The target is a phage head-tail connector protein from Bacillota.

Target sequence: MLSLDTVKEFLRIDHNEEDGYLSVLLLLAKELCENYLRISPLDDEKECIRQAQLLVISHFYERRDGTPVPSAVYRLLDAYRNEVF

Starting binder sequence: SEKAEVKRQFNEFVAALEKNENDFMAVIEIIFRFVARMAHEGKLTDENAKEVILIVKEVSKSRNPAKVIKTATKVIAKYLAENLKKKAKKKHHH

Backbone model:
């Protein structure tokens, strides 16, 4: 499971004031990836899955609402599926 | 007014969920965007984050978008009503 500490390191966050929000983003990212790939649990050791989660979390953490999930998230998840075949 | 604006945002959220009720991925993305908006507006508290987590788990568990939309609507309506009252005043930085 991608950790809150890893997310905070990626986003360069050095405080705890948004841990609740980041935890929600973590859960949403997990659910998005699991439902897209139709697997549970995620293979968190695969770099493309880790990067897909970090990318969608970063997107919503740094941007105002109105911008959809970046297509790069789904391309990373597709790369995972191609590796498994 | 601010009360009317909150109602409009809530109605937009519910309409988006209903329009996409048979598209599980779209429902997840709509929840992402709404949660991000609440957080950027300073309206996501630890208490209501737990309620959003329950919505997301219901989405994954039920695989019944209509049930998920009904649950999400109730939780979000409760959150918006509380935020308009006193709970917004409790949000201060120490």
């Amino acid at each position: 499971m991608l950790s809150l500490d890893t997310v905070k390191e990626f986003l360069r966050i050095d405080h705890n004031e948004e841990d609740g929000y980041l935890s929600v983003l973590l859960l949403l990212a997990k659910e998005l990836c699991e439902n897209y790939l139709r697997i549970s649990p995620l293979d968190d050791e695969k770099e493309c899955i880790r990067q897909a989660q970090l990318l969608v979390i970063s997107h919503f953490y740094e941007r105002r609402d109105g911008t959809p999930v970046p297509s790069a998230v789904y391309r990373l998840l597709d790369a995972y599926r191609n590796e498994v075949f | 007014s601010e009360k009317a604006e909150v109602k409009r945002q809530f109605n937009e959220f519910v309409a988006a969920l209903e329009k996409n009720e048979n598209d599980f991925m779209a429902v997840i993305e709509i929840i992402f965007r709404f949660v991000a908006r609440m957080a950027h507006e300073g309206k996501l508290t630890d208490e209501n984050a737990k309620e959003v987590i329950l919505i997301v788990k219901e989405v994954s568990k039920s695989r019944n978008p209509a049930k998920v939309i009904k649950t999400a609507t109730k939780v979000i309506a409760k959150y918006l009503a509380e935020n308009l009252k006193k709970k917004a005043k409790k949000k201060h930085h120490h």

All structures and effects on binding described here come from computation, not from experiment.

## Variant 1: positions 36 and 63

Problem: What happens when the binder changes A to Y at position 36, in helix 2, and R to H at position 63, in a loop?

Solution: Computed binding goes down sharply, and no reliable bound structure emerges. Binder A36 rests against target F60, and binder R63 hydrogen-bonds to target N35. Tyrosine may crowd the first site, or histidine may fall short of the second. The starting design remains the running best.

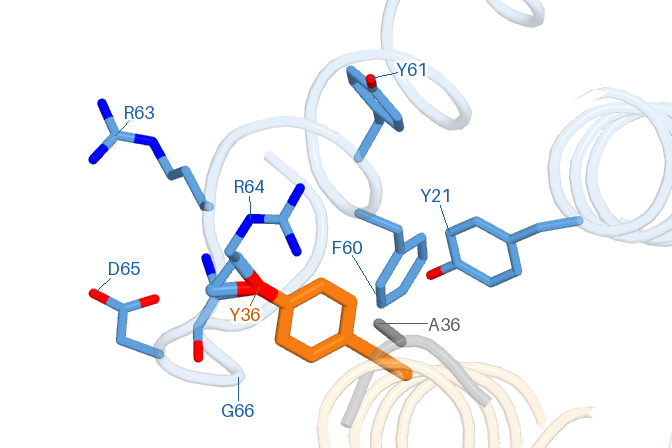
A to Y at binder position 36 near target Y21, F60 and R64, with the old side chain gray, the new one orange and target residues blue. Only one of the repeated predictions is pictured each time, with dashes for its possible hydrogen bonds; the text counts only contacts that most of the models share.

## Variant 2: positions 24, 32 and 56

Problem: How does the binder fare with F to V at position 24, F to R at position 32 and V to R at position 56?

Solution: Computed binding goes down steeply, again without a dependable placement. Binder F24 lies against target N35, while binder F32 and V56 cover a largely nonpolar patch around target L28. Burying two charges there is probably costly. The mutations are dropped.

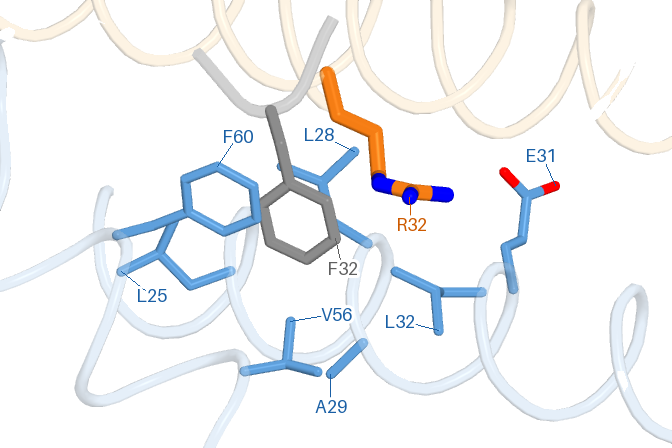
F to R at binder position 32, with target L25, L28, L32 and F60.

## Variant 3: positions 28 and 33

Problem: What follows from I to V at position 28 and R to I at position 33, both in binder helix 2?

Solution: Computed binding goes up greatly, making this the running best. Binder V28 keeps target N35 but releases target L32, while binder I33 keeps target F60 and adds G66. The binder shifts, bringing its H40 onto target Y21 and its D46 onto target G20. The gain may come from this repositioning, though neither mutation can take the credit alone.

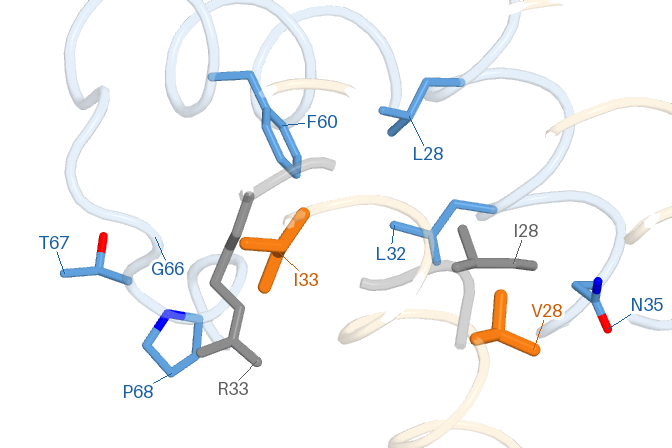
I to V at binder position 28 and R to I at position 33, with target L32, N35, F60 and G66.

## Variant 4: positions 25, 53 and 57

Problem: What is the effect of M to Y at position 25, I to L at position 53 and K to T at position 57?

Solution: Computed binding goes down a long way, so the running best stands. Binder Y25 keeps target Y36 but loses N35. In binder helix 3, L53 loses target E31, and T57 replaces a salt bridge to that glutamate with a hydrogen bond. The losses may add up.

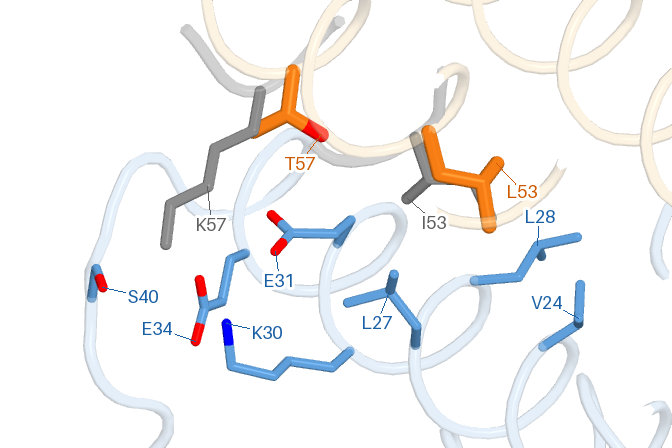
I to L at binder position 53 and K to T at position 57, with target L27, L28 and E31.

## Variant 5: positions 29 and 50

Problem: How does the binder respond to E to Q at position 29 and K to P at position 50?

Solution: Computed binding goes down heavily, and neither mutation is kept. Like glutamate, binder Q29 hydrogen-bonds to target Y74 and the V69 backbone, but its packing moves to target P68. Binder P50 retains only target V24, giving up lysine's contact with target L27 and hydrogen bond to S23. Proline may also distort helix 3.

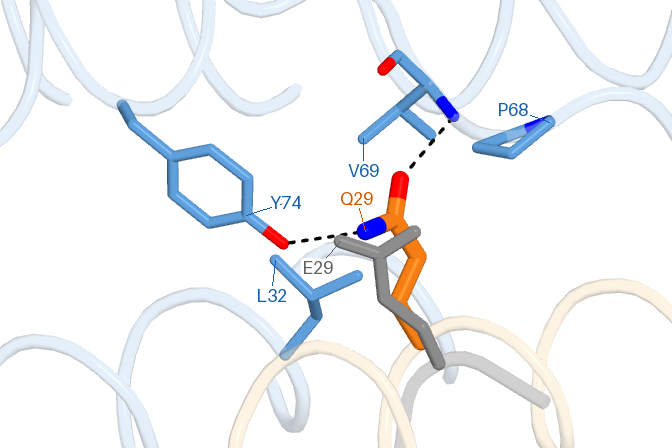
E to Q at binder position 29, with target P68, V69 and Y74.

## Variant 6: positions 28 and 46

Problem: What comes of V to T at position 28 and D to S at position 46?

Solution: Computed binding goes down, leaving the running best unchanged. Binder T28 gains a hydrogen bond to target N35, but binder S60 loses its own. Binder S46 loses target V24, and its hydrogen bond moves from the target's Y21 backbone to that of G20. The hydroxyls seem to rearrange bonds without adding much.

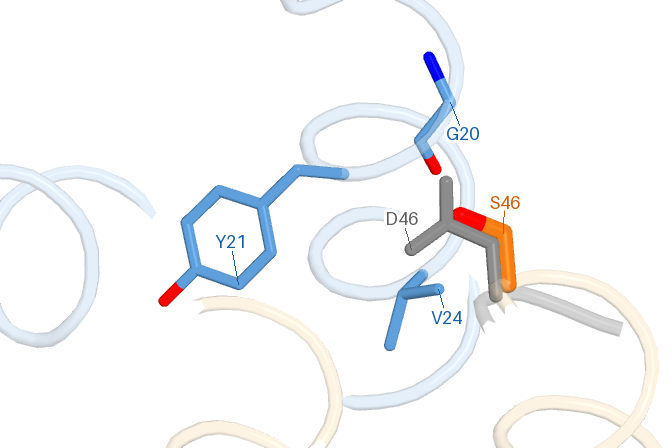
D to S at binder position 46, with target G20, Y21 and V24.

## Variant 7: positions 32 and 60

Problem: What happens with F to Y at position 32 and S to E at position 60?

Solution: Computed binding goes down markedly, and both mutations are discarded. Binder Y32 keeps phenylalanine's contacts with target L28, E31 and L32 and adds a hydrogen bond to target N35. However, binder positions 60 and 63 each lose a hydrogen bond to that asparagine, which may be a poor exchange.

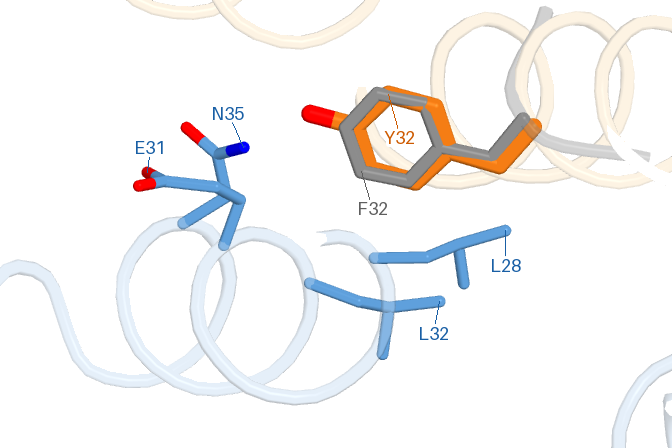
F to Y at binder position 32, with target L28, E31, L32 and N35.

## Variant 8: positions 29 and 40

Problem: How does binder helix 2 take E to P at position 29 and H to F at position 40?

Solution: Computed binding goes down sharply, so the running best holds. Binder P29 only grazes target Y74, loses both of glutamate's hydrogen bonds and may bend the helix. Binder F40 still lies against target Y21 and R64, but its ring cannot make histidine's hydrogen bond to the arginine.

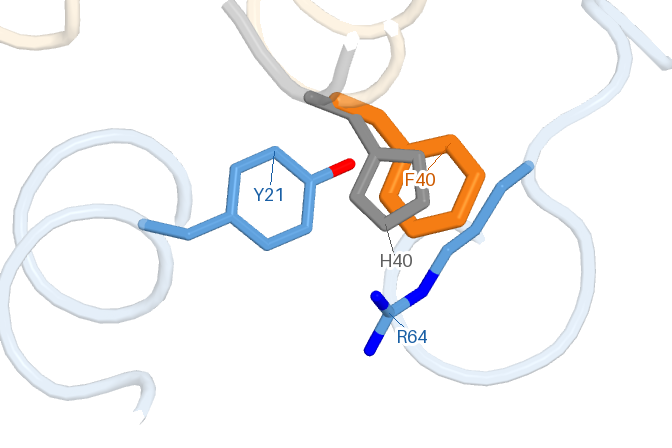
H to F at binder position 40, with target Y21 and R64.

## Variant 9: positions 29 and 49

Problem: What results from E to G at position 29 and A to R at position 49?

Solution: Computed binding goes down drastically, with no trustworthy complex, and the variant is set aside. Glycine leaves no side chain to reach target V69 and Y74. Binder A49, in helix 3, sits against target V24, where a long, charged arginine may not fit.

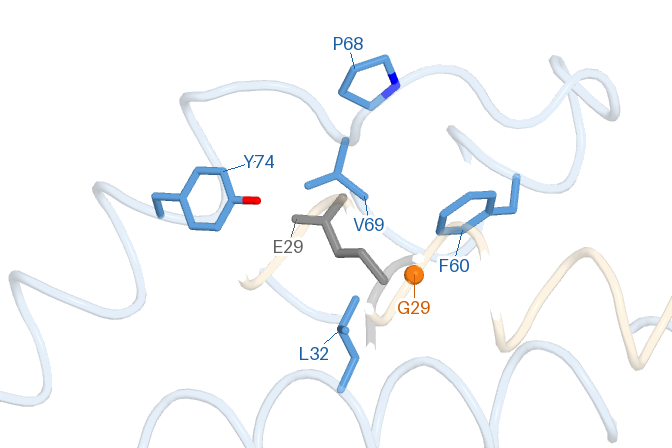
E to G at binder position 29, with target P68, V69 and Y74.

## Variant 10: positions 29 and 63

Problem: What do E to Y at position 29 and R to T at position 63 do?

Solution: Computed binding goes down steeply, and the binder's placement becomes uncertain. Tyrosine probably cannot reproduce glutamate's bonds to target V69 and Y74. Threonine has far less reach than binder R63, which bonds to both the backbone and side chain of target N35. Neither is carried forward.

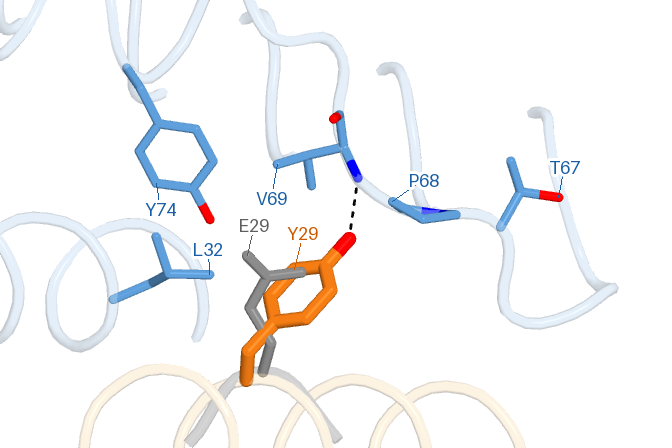
E to Y at binder position 29, with target L32, V69 and Y74.

## Variant 11: positions 24, 32 and 36

Problem: How does the binder fare with F to N at position 24, F to M at position 32 and A to V at position 36?

Solution: Computed binding goes down, and the running best stays. Binder V36 extends from target F60 to Y21, L25 and L28. But binder N24 scarcely reaches target N35, and binder M32 loses target E31. Removing two aromatic rings may outweigh the added packing.

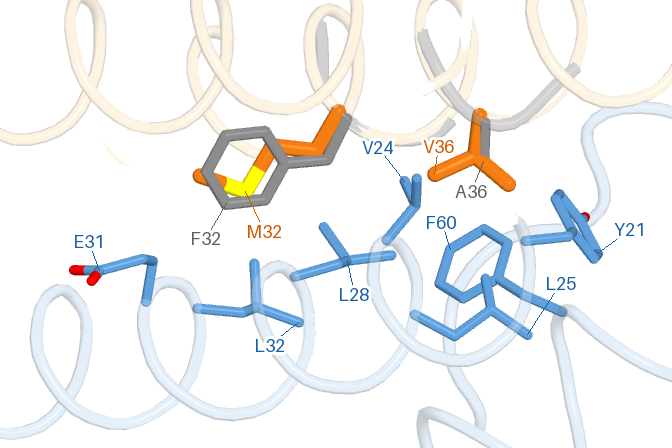
A to V at binder position 36 and F to M at position 32, with target Y21, L25, L28 and F60.

## Variant 12: positions 29, 32 and 53

Problem: What follows from E to Q at position 29, F to L at position 32 and I to M at position 53?

Solution: Computed binding goes down, so these are rejected. Binder Q29 keeps its hydrogen bonds but packs against target L32 and P68 instead of V69 and Y74. Binder L32 keeps phenylalanine's partners. Binder M53 trades target E31 for V24, and binder K57 loses its salt bridge. Similar chemistry may still give a poorer fit.

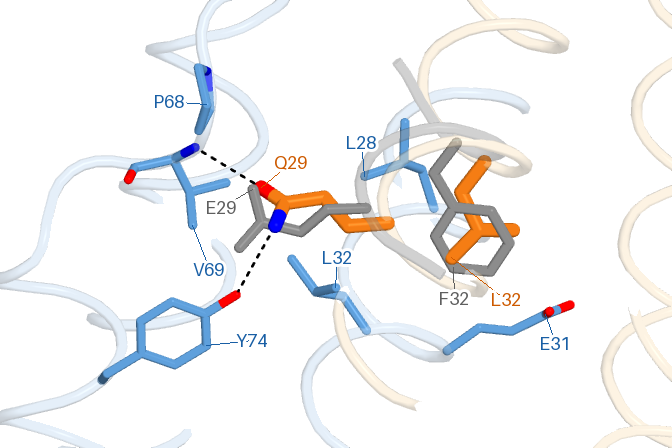
E to Q at binder position 29 and F to L at position 32, with target L28, L32, V69 and Y74.

## Variant 13: positions 36, 40 and 49

Problem: What is the effect of A to L at position 36, H to E at position 40 and A to L at position 49?

Solution: Computed binding goes down greatly, no convincing complex forms, and nothing is kept. The leucines add bulk where alanines meet target F60 and V24, possibly forcing the surfaces apart. Glutamate might pair with target R64, but it lacks histidine's ring to lay against target Y21.

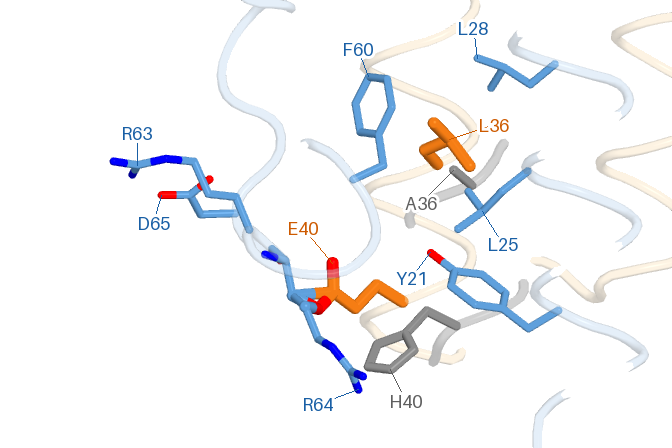
A to L at binder position 36 and H to E at position 40, with target Y21, F60 and R64.

## Variant 14: positions 33, 39 and 46

Problem: What happens with I to Q at position 33, A to V at position 39 and D to P at position 46?

Solution: Computed binding goes up, and this becomes the running best. Binder Q33 keeps target F60 and trades G66 for R64. Binder V39 offers target Y21 a larger nonpolar group. Binder P46 keeps only target G20, but proline often suits the start of a helix. Binder M25 also gains target L32 and Y74. Any of these could contribute.

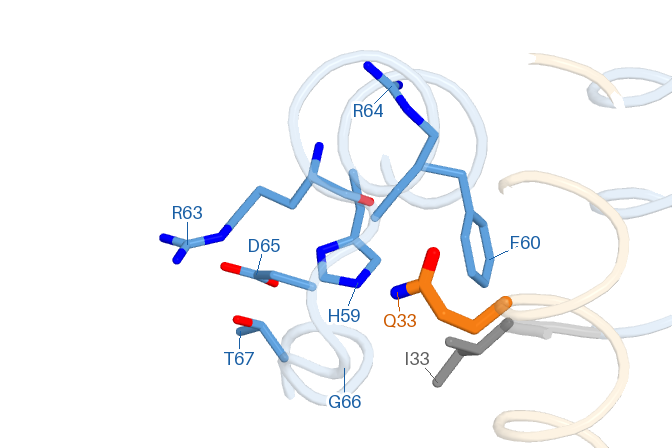
I to Q at binder position 33, with target F60, R64 and G66.

## Variant 15: positions 36, 54 and 57

Problem: How does the binder respond to A to K at position 36, L to N at position 54 and K to H at position 57?

Solution: Computed binding stays about level, so the running best is retained. Where alanine makes only glancing contact, binder K36 lies against target Y21, L25 and F60 and bonds to the target's R63 backbone. Binder N54 loses target L27, and binder H57 replaces salt bridges to target E31 and E34 with a hydrogen bond to E31. Gains and losses may cancel.

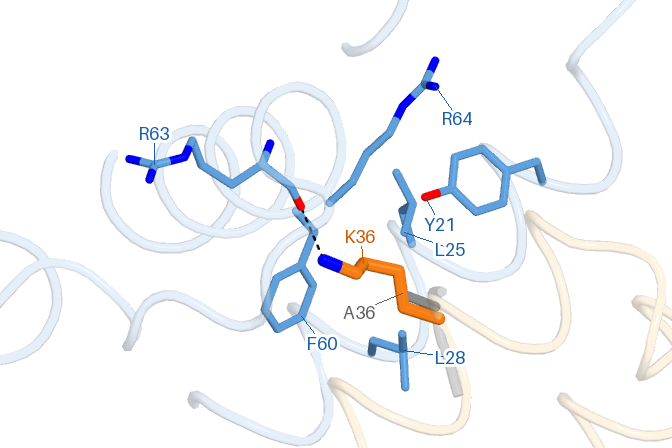
A to K at binder position 36, with target Y21, L25, F60 and R63.

## Variant 16: positions 28, 33 and 57

Problem: What comes of V to I at position 28, Q to R at position 33 and K to R at position 57?

Solution: Computed binding hardly changes, and the running best stays. Binder I28 presses closer to target L32, and binder R33 bonds to the target's T67 backbone. Binder R57 keeps both salt bridges and adds a hydrogen bond to target S40. Binder M25 and E29 lose some packing, perhaps offsetting this. The starting residues at 28 and 33 thus appear acceptable in this setting.

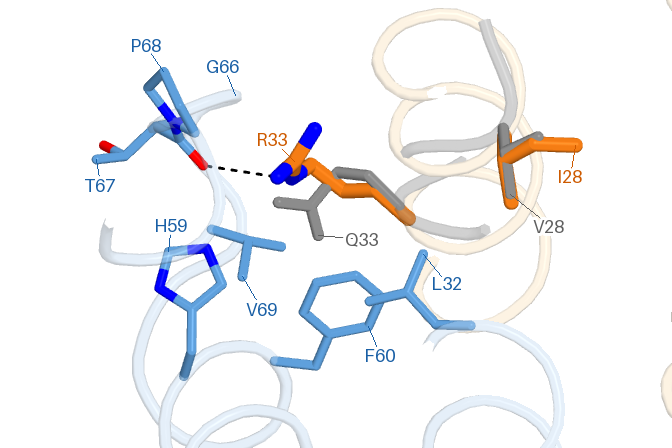
V to I at binder position 28 and Q to R at position 33, with target L32, F60, G66 and T67.

## What the target wants

The overall best is variant 14, carrying V28, Q33, V39 and P46, with computed binding far above the start.

Final binder sequence: SEKAEVKRQFNEFVAALEKNENDFMAVVEIIFQFVARMVHEGKLTPENAKEVILIVKEVSKSRNPAKVIKTATKVIAKYLAENLKKKAKKKHHH

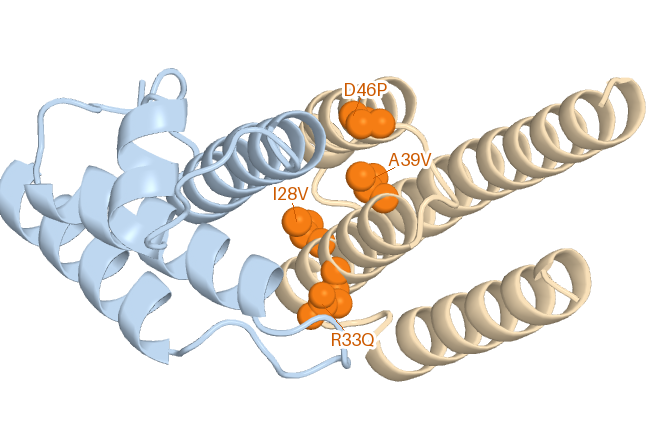
The final complex, with the target pale blue, the binder pale orange and side chains that differ from the start as orange spheres.

Because mutations always come in groups, preferences at single positions are inferences. In binder helix 2, the predictions favor F32 against target L28 and L32, E29 bonding to target V69 and Y74, and H40 against target Y21 and R64. Binder M25 and V39 add nonpolar packing, while positions 28 and 33 allow some variety.

In binder helix 3, they favor a small A49 against target V24, K50 reaching target S23, a nonpolar I53 against target L27 and L28, and lysine or arginine at 57 facing target E31 and E34. Binder S60 and R63 supply hydrogen bonds to target N35.

The predictions argue against replacing binder E29, F32 or R63, burying charge against the target's leucines, enlarging binder position 49, and placing proline mid-helix.